How can one small protein cover a surface that mixes greasy and aromatic side chains with acids and exposed backbone? That was the problem posed by this site on a bacterial YgiT-type zinc finger domain-containing protein.

The target had this sequence: MTTNFRQETFIEQNVTYTLEFDGKFFIIENVPARVCQETGESLFSPETVERIQEIIWQNKSPKRVIKTPVY

The starting design, a 92-residue minibinder that faced it with four strands, read: ENKIKNLIQYEFEGVDEDFAEDFIELIFELLDKYFKDRVVLNLFLKEKDGKIYLSLLLDYKGRARIEKIPSTPEELKKEVVELIKEIAKKLN

Backbone model:
């Protein structure tokens, strides 16, 4: 039997998470995550996902806004 | 089964164990069917007061969808099939 599983390594750290929802871009700083060292992908706890959803769906006031070019 | 392509975290609270097993198998099948490349999925089910709540954060190639669906065990599987199809249509 040959296993094709590669072991992924996760480190807990805070990340800046960027997403687009409903035509708006959000940057959420200081998000606790489990980060895959091989790919840079982030996994979040249920509590963290709920917090992200609240920020976006309740349209909470941002601490700052940035300008970015559009091409 | 060789499904290293997707990165999936899931957590079920208060949910019937047989239902949970069937549900996650359905999720794996849907992701394999509708997405060509690796998906990062955070998926949570919570059963409370006779209702079942699905919460997800799906990230595909740096684009994300968030959803929270109040449902029932009887309807959730049908609803998630349509949800995954819609997400894939928007993100592919």
């Amino acid at each position: 039997m040959t296993t094709n599983f590669r072991q992924e390594t996760f480190i807990e750290q805070n990340v800046t998470y960027t997403l687009e929802f409903d035509g708006k871009f959000f940057i959420i700083e200081n998000v606790p995550a489990r980060v895959c060292q091989e790919t840079g992908e982030s996994l979040f706890s249920p509590e963290t996902v709920e917090r992200i959803q609240e920020i976006i769906w309740q349209n909470k006031s941002p601490k700052r806004v940035i300008k970015t070019p559009v091409y | 089964e060789n499904k290293i392509k997707n990165l999936i975290q899931y957590e079920f609270e208060g949910v019937d164990e047989d239902f949970a097993e069937d549900f996650i198998e359905l999720i794996f099948e849907l992701l394999d069917k509708y997405f060509k490349d690796r998906v990062v999925l955070n998926l949570f089910l919570k059963e409370k007061d006779g209702k079942i709540y699905l919460s997800l954060l799906l990230d595909y190639k740096g684009r994300a969808r968030i959803e929270k669906i109040p449902s029932t065990p009887e309807e959730l599987k049908k609803e998630v099939v349509e949800l995954i199809k819609e997400i894939a249509k928007k993100l592919n």

All structures and effects here were computed, and none was confirmed by experiment. Each trial changed the binder's parent sequence, meaning the best design up to that point.

The first trial, R38D, replaced a loop arginine that formed salt bridges with target E8 and E41. Computed binding went down. Aspartate made no lasting contact, probably because a short, negative side chain had nothing to offer those acids.

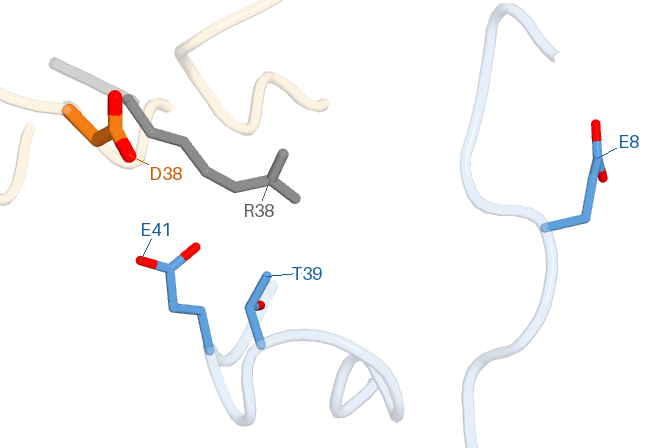
R38D is shown near target E8, T39 and E41, with the old side chain gray, the new one orange and target residues blue. Throughout, dashed lines are the polar contacts of just the one model drawn; the description keeps to bonds found in a majority of the models.

R38E/N42T/L56K changed that arginine, the strand 2 asparagine touching target L43 and the target F44 backbone, and a strand 3 leucine grazing target Q53. Predicted binding was far weaker. The binder could not be placed reliably, so charge repulsion was only one possible cause.

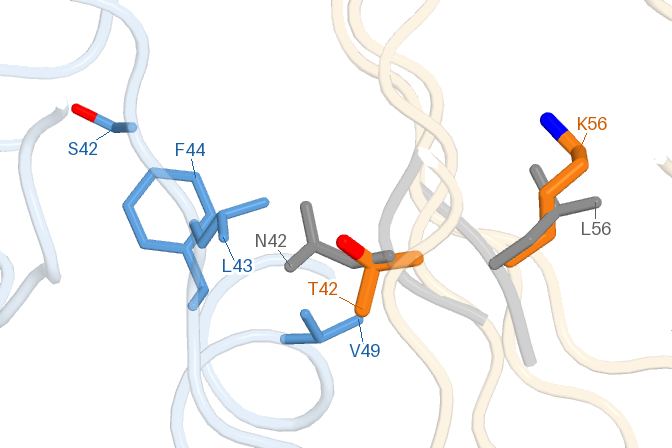
N42T and L56K are overlaid on the parent's pose, with target L43, F44 and V49.

On strand 4, I66P replaced an isoleucine lying against target F21, Q53, I56 and W57. Computed binding went up, and this became the parent sequence. Proline kept those partners, while binder L57 reached target I52, binder R65 met target F21, and binder G62 paired its backbone with that of target E20. The compact, rigid ring may have settled the strand into a closer fit.

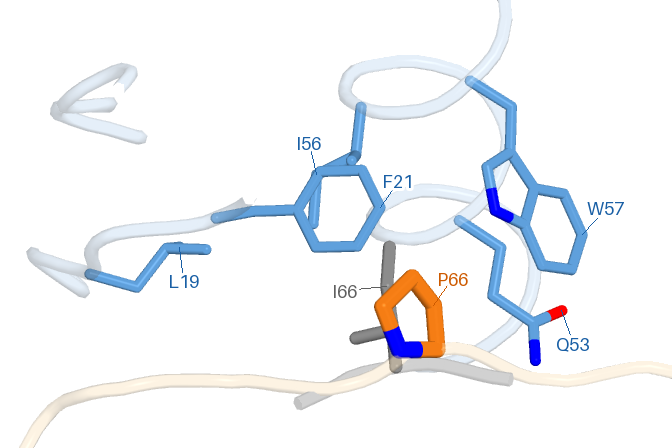
I66P is shown among target F21, Q53, I56 and W57.

I8V/Q9N shortened neighbors on strand 1. The isoleucine had no regular partner; the glutamine touched target L43 and hydrogen-bonded to target R34 and the target F44 backbone. Predicted binding was stronger, and both changes were carried forward. Asparagine kept the same partners and binder N42 lost its contact with target L43, so the contacts did not explain the gain.

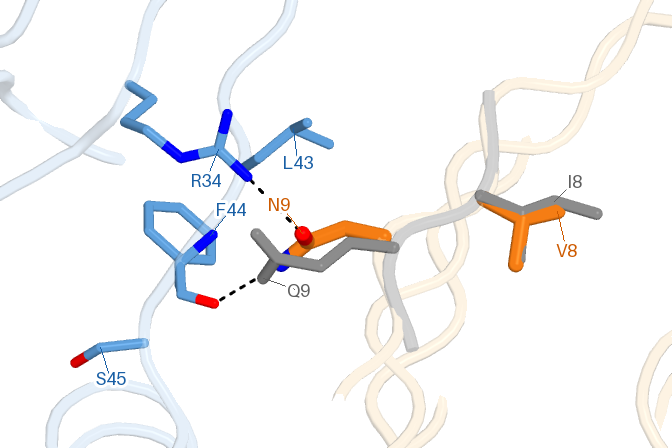
I8V/Q9N appears beside target R34, L43 and F44.

Next, N6H altered a loop residue that stayed clear of the target. Computed binding hardly moved, and the parent sequence stood. Histidine brushed target F5, and binder V8 and Y10 gained backbone hydrogen bonds to target T3 and M1, apparently to little benefit.

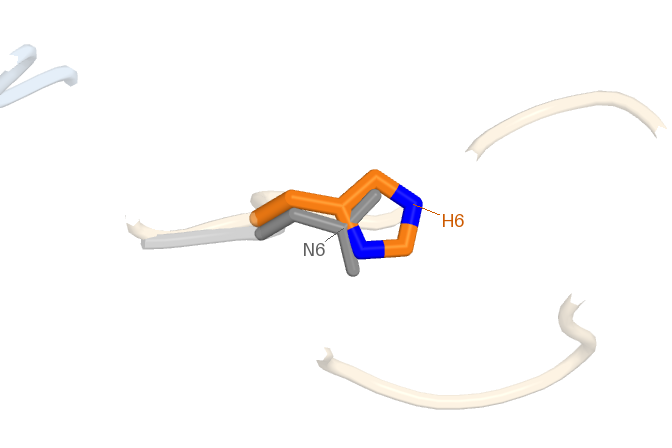
N6H is shown with no target residue near enough to draw.

Y10S/R63K/R65Q replaced a strand 1 tyrosine without a steady partner and two strand 4 arginines, the first salt-bridged to target E20 and the second resting on target F21. The combination was expected to enhance affinity and became the parent sequence. Lysine still touched target E20 but without the salt bridge, and glutamine only grazed target F21. These thinner contacts left the improvement unexplained, and no single change could be credited.

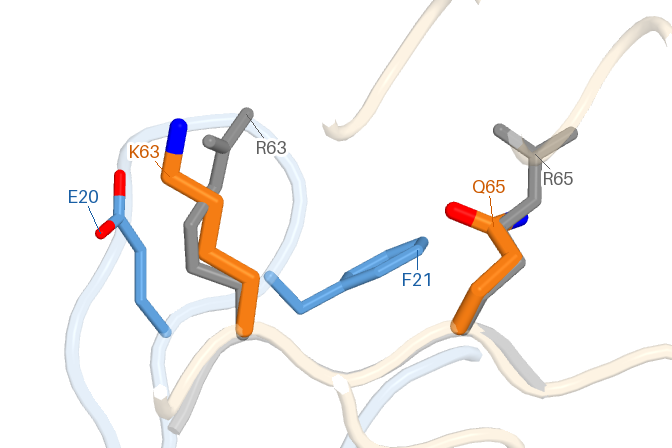
R63K and R65Q are drawn with target E20 and F21.

P66W put tryptophan where proline nestled against target F21, I56 and W57. Computed binding went down sharply. Tryptophan touched those residues and target Q53, but binder L57 lost target I52 and binder K68 lost target W57. Its bulk probably held the neighboring surfaces apart.

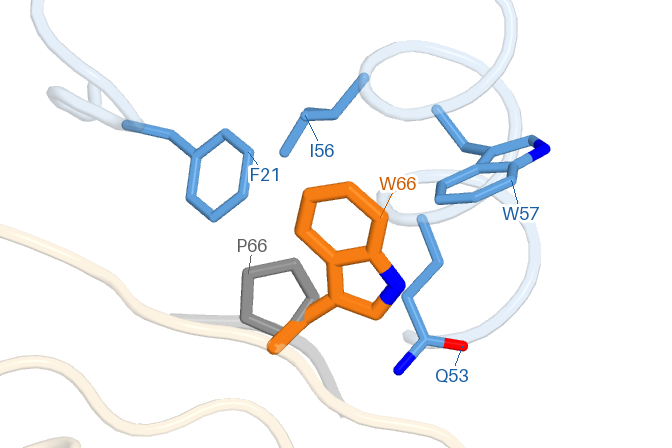
P66W is shown against target F21, Q53, I56 and W57.

F44L/L57V/E67Y spanned three strands. Binder F44 had covered target S45, P46 and V49; binder L57 had met target Y17, F44, V49 and I52; and the backbone of binder E67 had bonded to target Q53. Predicted binding was much weaker. The new leucine touched target P46 and E50, valine kept only target I52, and tyrosine added target F21 and W57. Hydrogen bonds from binder S55 and D59 to the target disappeared. Shrinking the central hydrophobic side chains plausibly cost more than tyrosine returned.

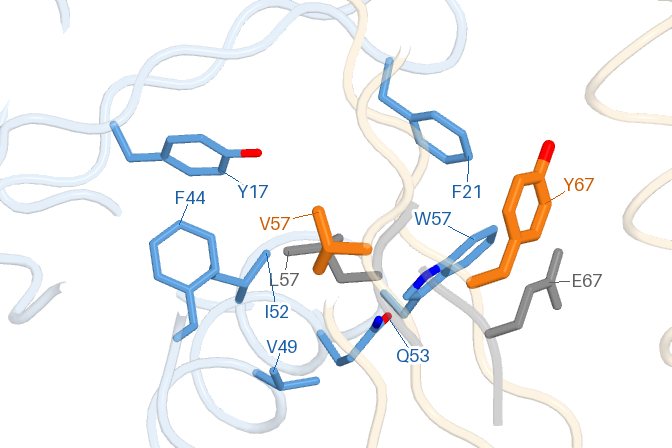
L57V and E67Y appear with target Y17, F21, F44, V49, I52 and W57.

V8T/A64M changed a valine with no regular partner and a strand 4 alanine that touched target L19 and paired with the target E20 backbone. The pair was expected to reduce affinity. Threonine stayed free and methionine added target I56, but binder L57 lost target Y17 and binder K68 lost target Q53, suggesting that the longer side chain disturbed the fit.

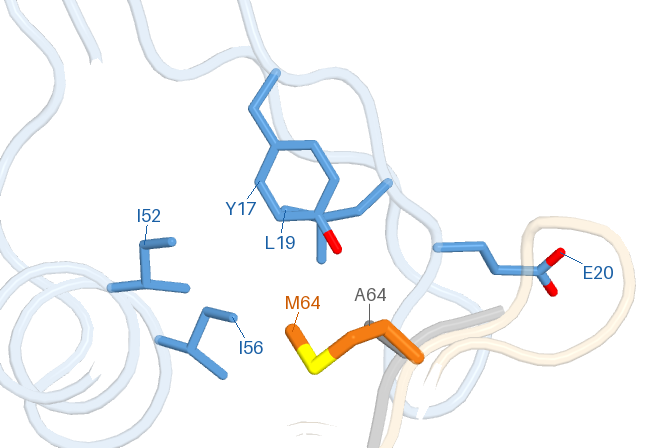
A64M is drawn near target L19, E20 and I56.

K5S/L56S/A64K changed the same alanine, a free loop lysine, and a leucine whose backbone bonded to target Q53. Computed binding went down. Binder S5 met target F5, binder S56 kept the backbone bond, and the new lysine reached target Y17, T18 and L19. However, hydrogen bonds from binder D59 to target Y17 and from the binder backbone to target E20 were lost, perhaps through crowding.

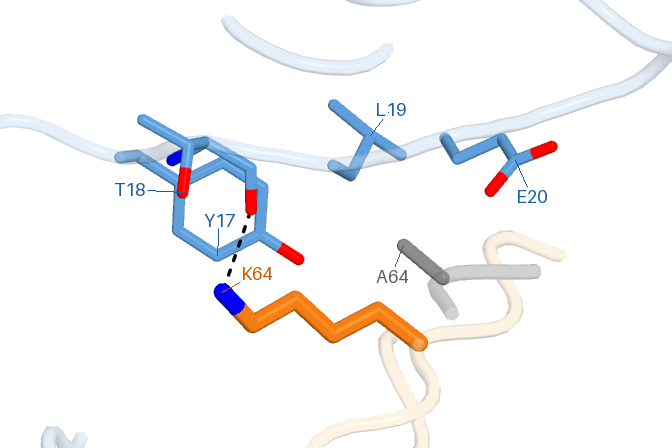
A64K is shown beside target Y17, T18 and L19.

In L7I/P66I/L91F, the strand 1 leucine had touched target F10 and L43, the proline had met target F21, I56 and W57, and the helix leucine had no partner. Predicted binding was far weaker. Binder I7 lost target F10, and binder F91 stayed free. Restoring isoleucine at 66 preserved local packing, but the contacts of binder L57 with target I52 and binder G62 with target E20 vanished. Both had arrived with proline, which supported its proposed role in seating the strand.

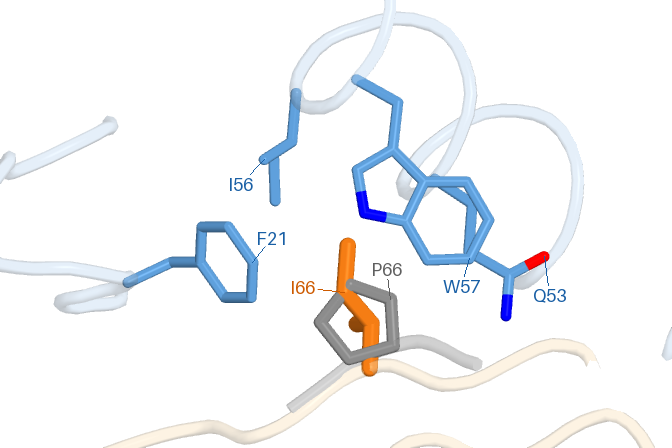
P66I appears among target F21, Q53, I56 and W57.

E11Q neutralized a strand 1 glutamate resting on target P46. Expected affinity was essentially unchanged, and the change was not kept. Glutamine made the same contact, so charge seemed unimportant there.

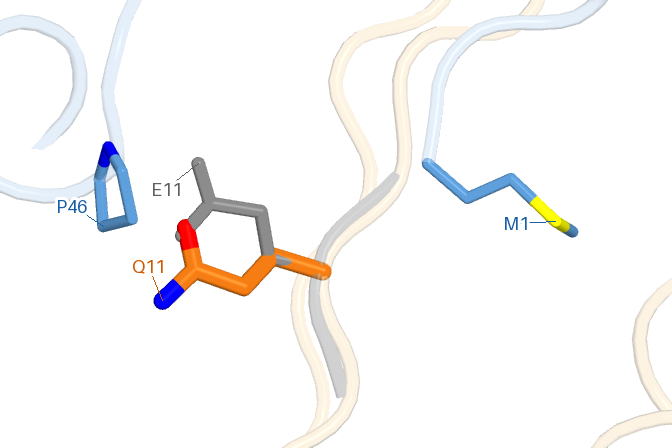
E11Q is drawn with target M1 and P46.

E1D/A64L/E67D altered the binder's first residue, which touched target F5, the alanine against target L19 and E20, and the glutamate whose backbone bonded to target Q53. Computed binding went down steeply. No dependable arrangement emerged; crowding by leucine was conceivable but was not tested alone.

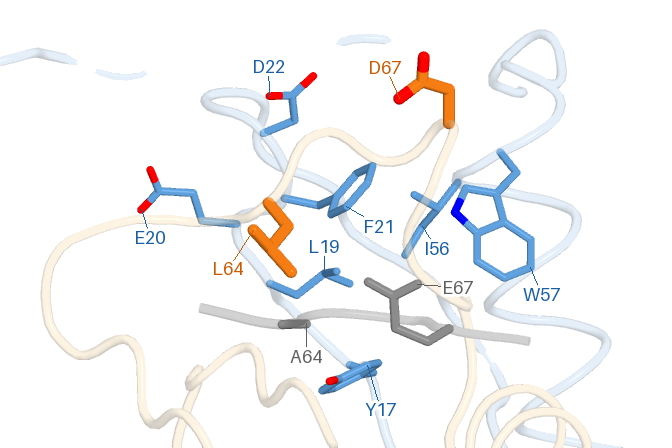
A64L and E67D are overlaid on the parent's pose, near target L19, E20, F21 and W57.

I4Y placed an aromatic ring at a loop position with no lasting target contact. Predicted binding stayed about level, leaving the parent sequence in place. Tyrosine reached target F5 and R6, and strand 1 gained hydrogen bonds to target M1, T2 and T3. As with N6H, extra contacts at this possibly flexible end of the target seemed to count for little.

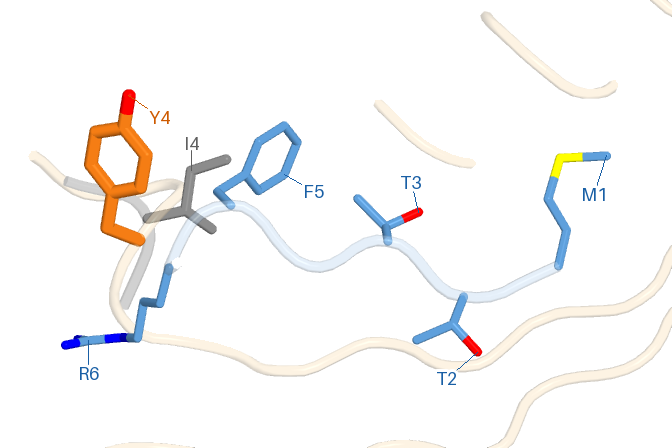
I4Y is shown near target T3, F5 and R6.

K5S/L7Y/P66Q replaced the free loop lysine, the leucine on target F10 and L43, and the proline on target F21, I56 and W57. It was expected to reduce affinity greatly. Serine made no contact, tyrosine added target E8, and glutamine hydrogen-bonded to target Q53 and W57. Meanwhile binder R38 lost its bridge to target E8, and binder L57 lost target I52. Tyrosine may have intruded on the arginine while removing proline loosened strand 4.

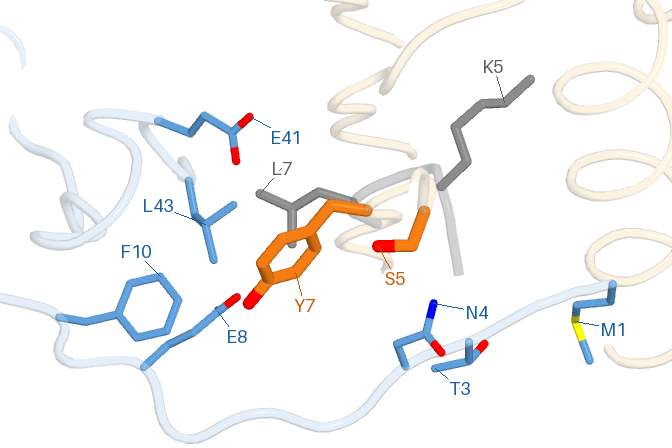
L7Y and K5S appear with target E8, F10, E41 and L43.

R38Y/G62S changed the arginine bridging target E8 and E41 and the loop glycine paired with the target E20 backbone. Predicted binding was much weaker, with no trustworthy placement of the binder. Losing the positive charge, glycine's backbone freedom, or both could have been responsible.

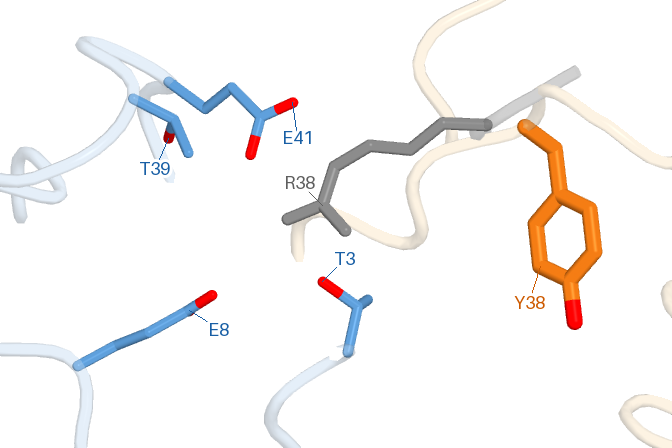
R38Y is overlaid on the parent's pose, beside target E8 and E41.

I4M/F44I/L57P changed the free loop isoleucine and the central phenylalanine and leucine that both lay against target V49. Computed binding went far down, and the complex was too uncertain to read contacts from. Proline lacks a backbone amide hydrogen and may have disrupted strand 3, compounding the loss of the aromatic ring.

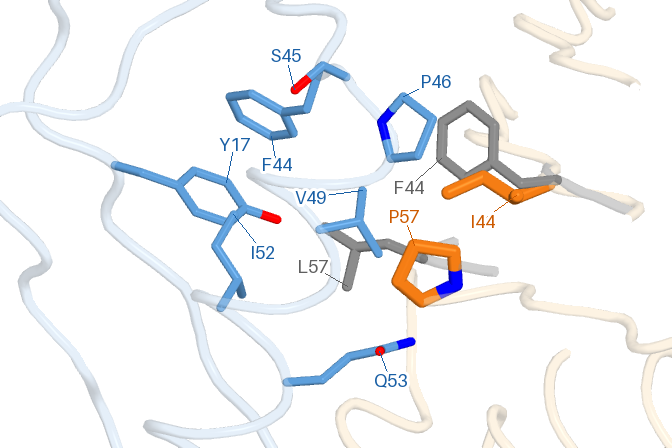
F44I and L57P are overlaid on the parent's pose, with target Y17, P46, V49 and I52.

E1K/R38E/K63E reversed the charges of residues touching, respectively, target F5, target E8 and E41, and target E20. Predicted binding was weaker by a wide margin. The new lysine had no steady partner, while the glutamates sat close to target E41 and E20, where like charges probably repelled.

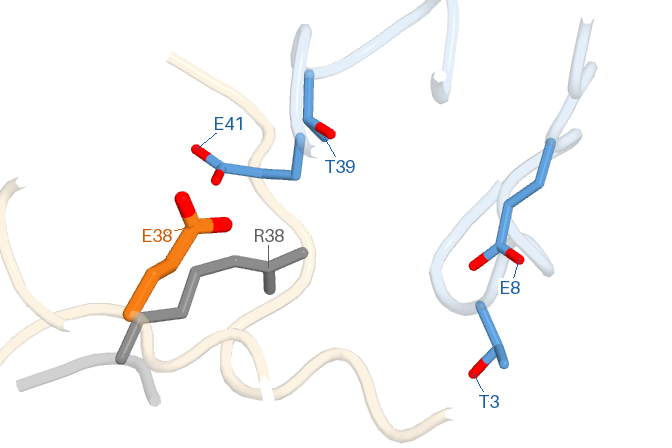
R38E is drawn near target E8, T39 and E41.

The best design overall thus carried I8V/Q9N/Y10S/R63K/R65Q/I66P. Its predicted binding was far stronger than the starting design's, and its interface was modelled with confidence.

Its sequence was: ENKIKNLVNSEFEGVDEDFAEDFIELIFELLDKYFKDRVVLNLFLKEKDGKIYLSLLLDYKGKAQPEKIPSTPEELKKEVVELIKEIAKKLN

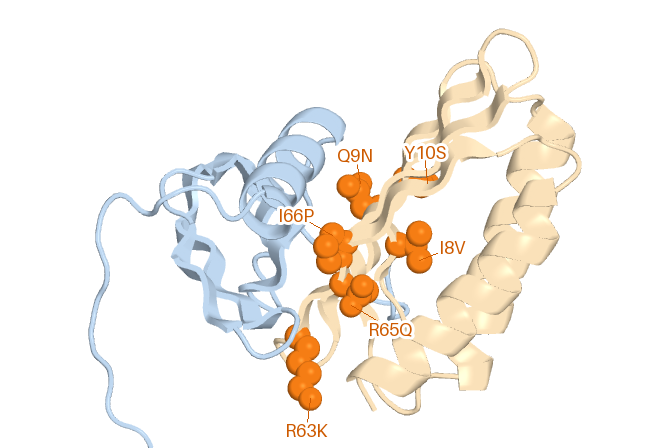
The final complex is shown with the target pale blue, the binder pale orange and side chains that differ from the start as orange spheres.

So what did this target want? The predictions favored a hydrophobic center, with binder L7 on target F10 and L43, and binder F44 and L57 around target V49. Around it, binder N9, N42, S55 and D59 supplied hydrogen bonds. Arginine suited binder position 38, facing target E8 and E41. Along strand 4, compact residues were preferred: proline at 66 against target F21, I56 and W57, and probably alanine at 64, with nearby binder G62 pairing with the target backbone.

The predictions disfavored acids facing the target's glutamates, smaller side chains in the center, and longer ones at 64 or 66, though among these positions only 38 and 66 were tested by single changes. Extra contacts with the target's first few residues brought no clear computed gain.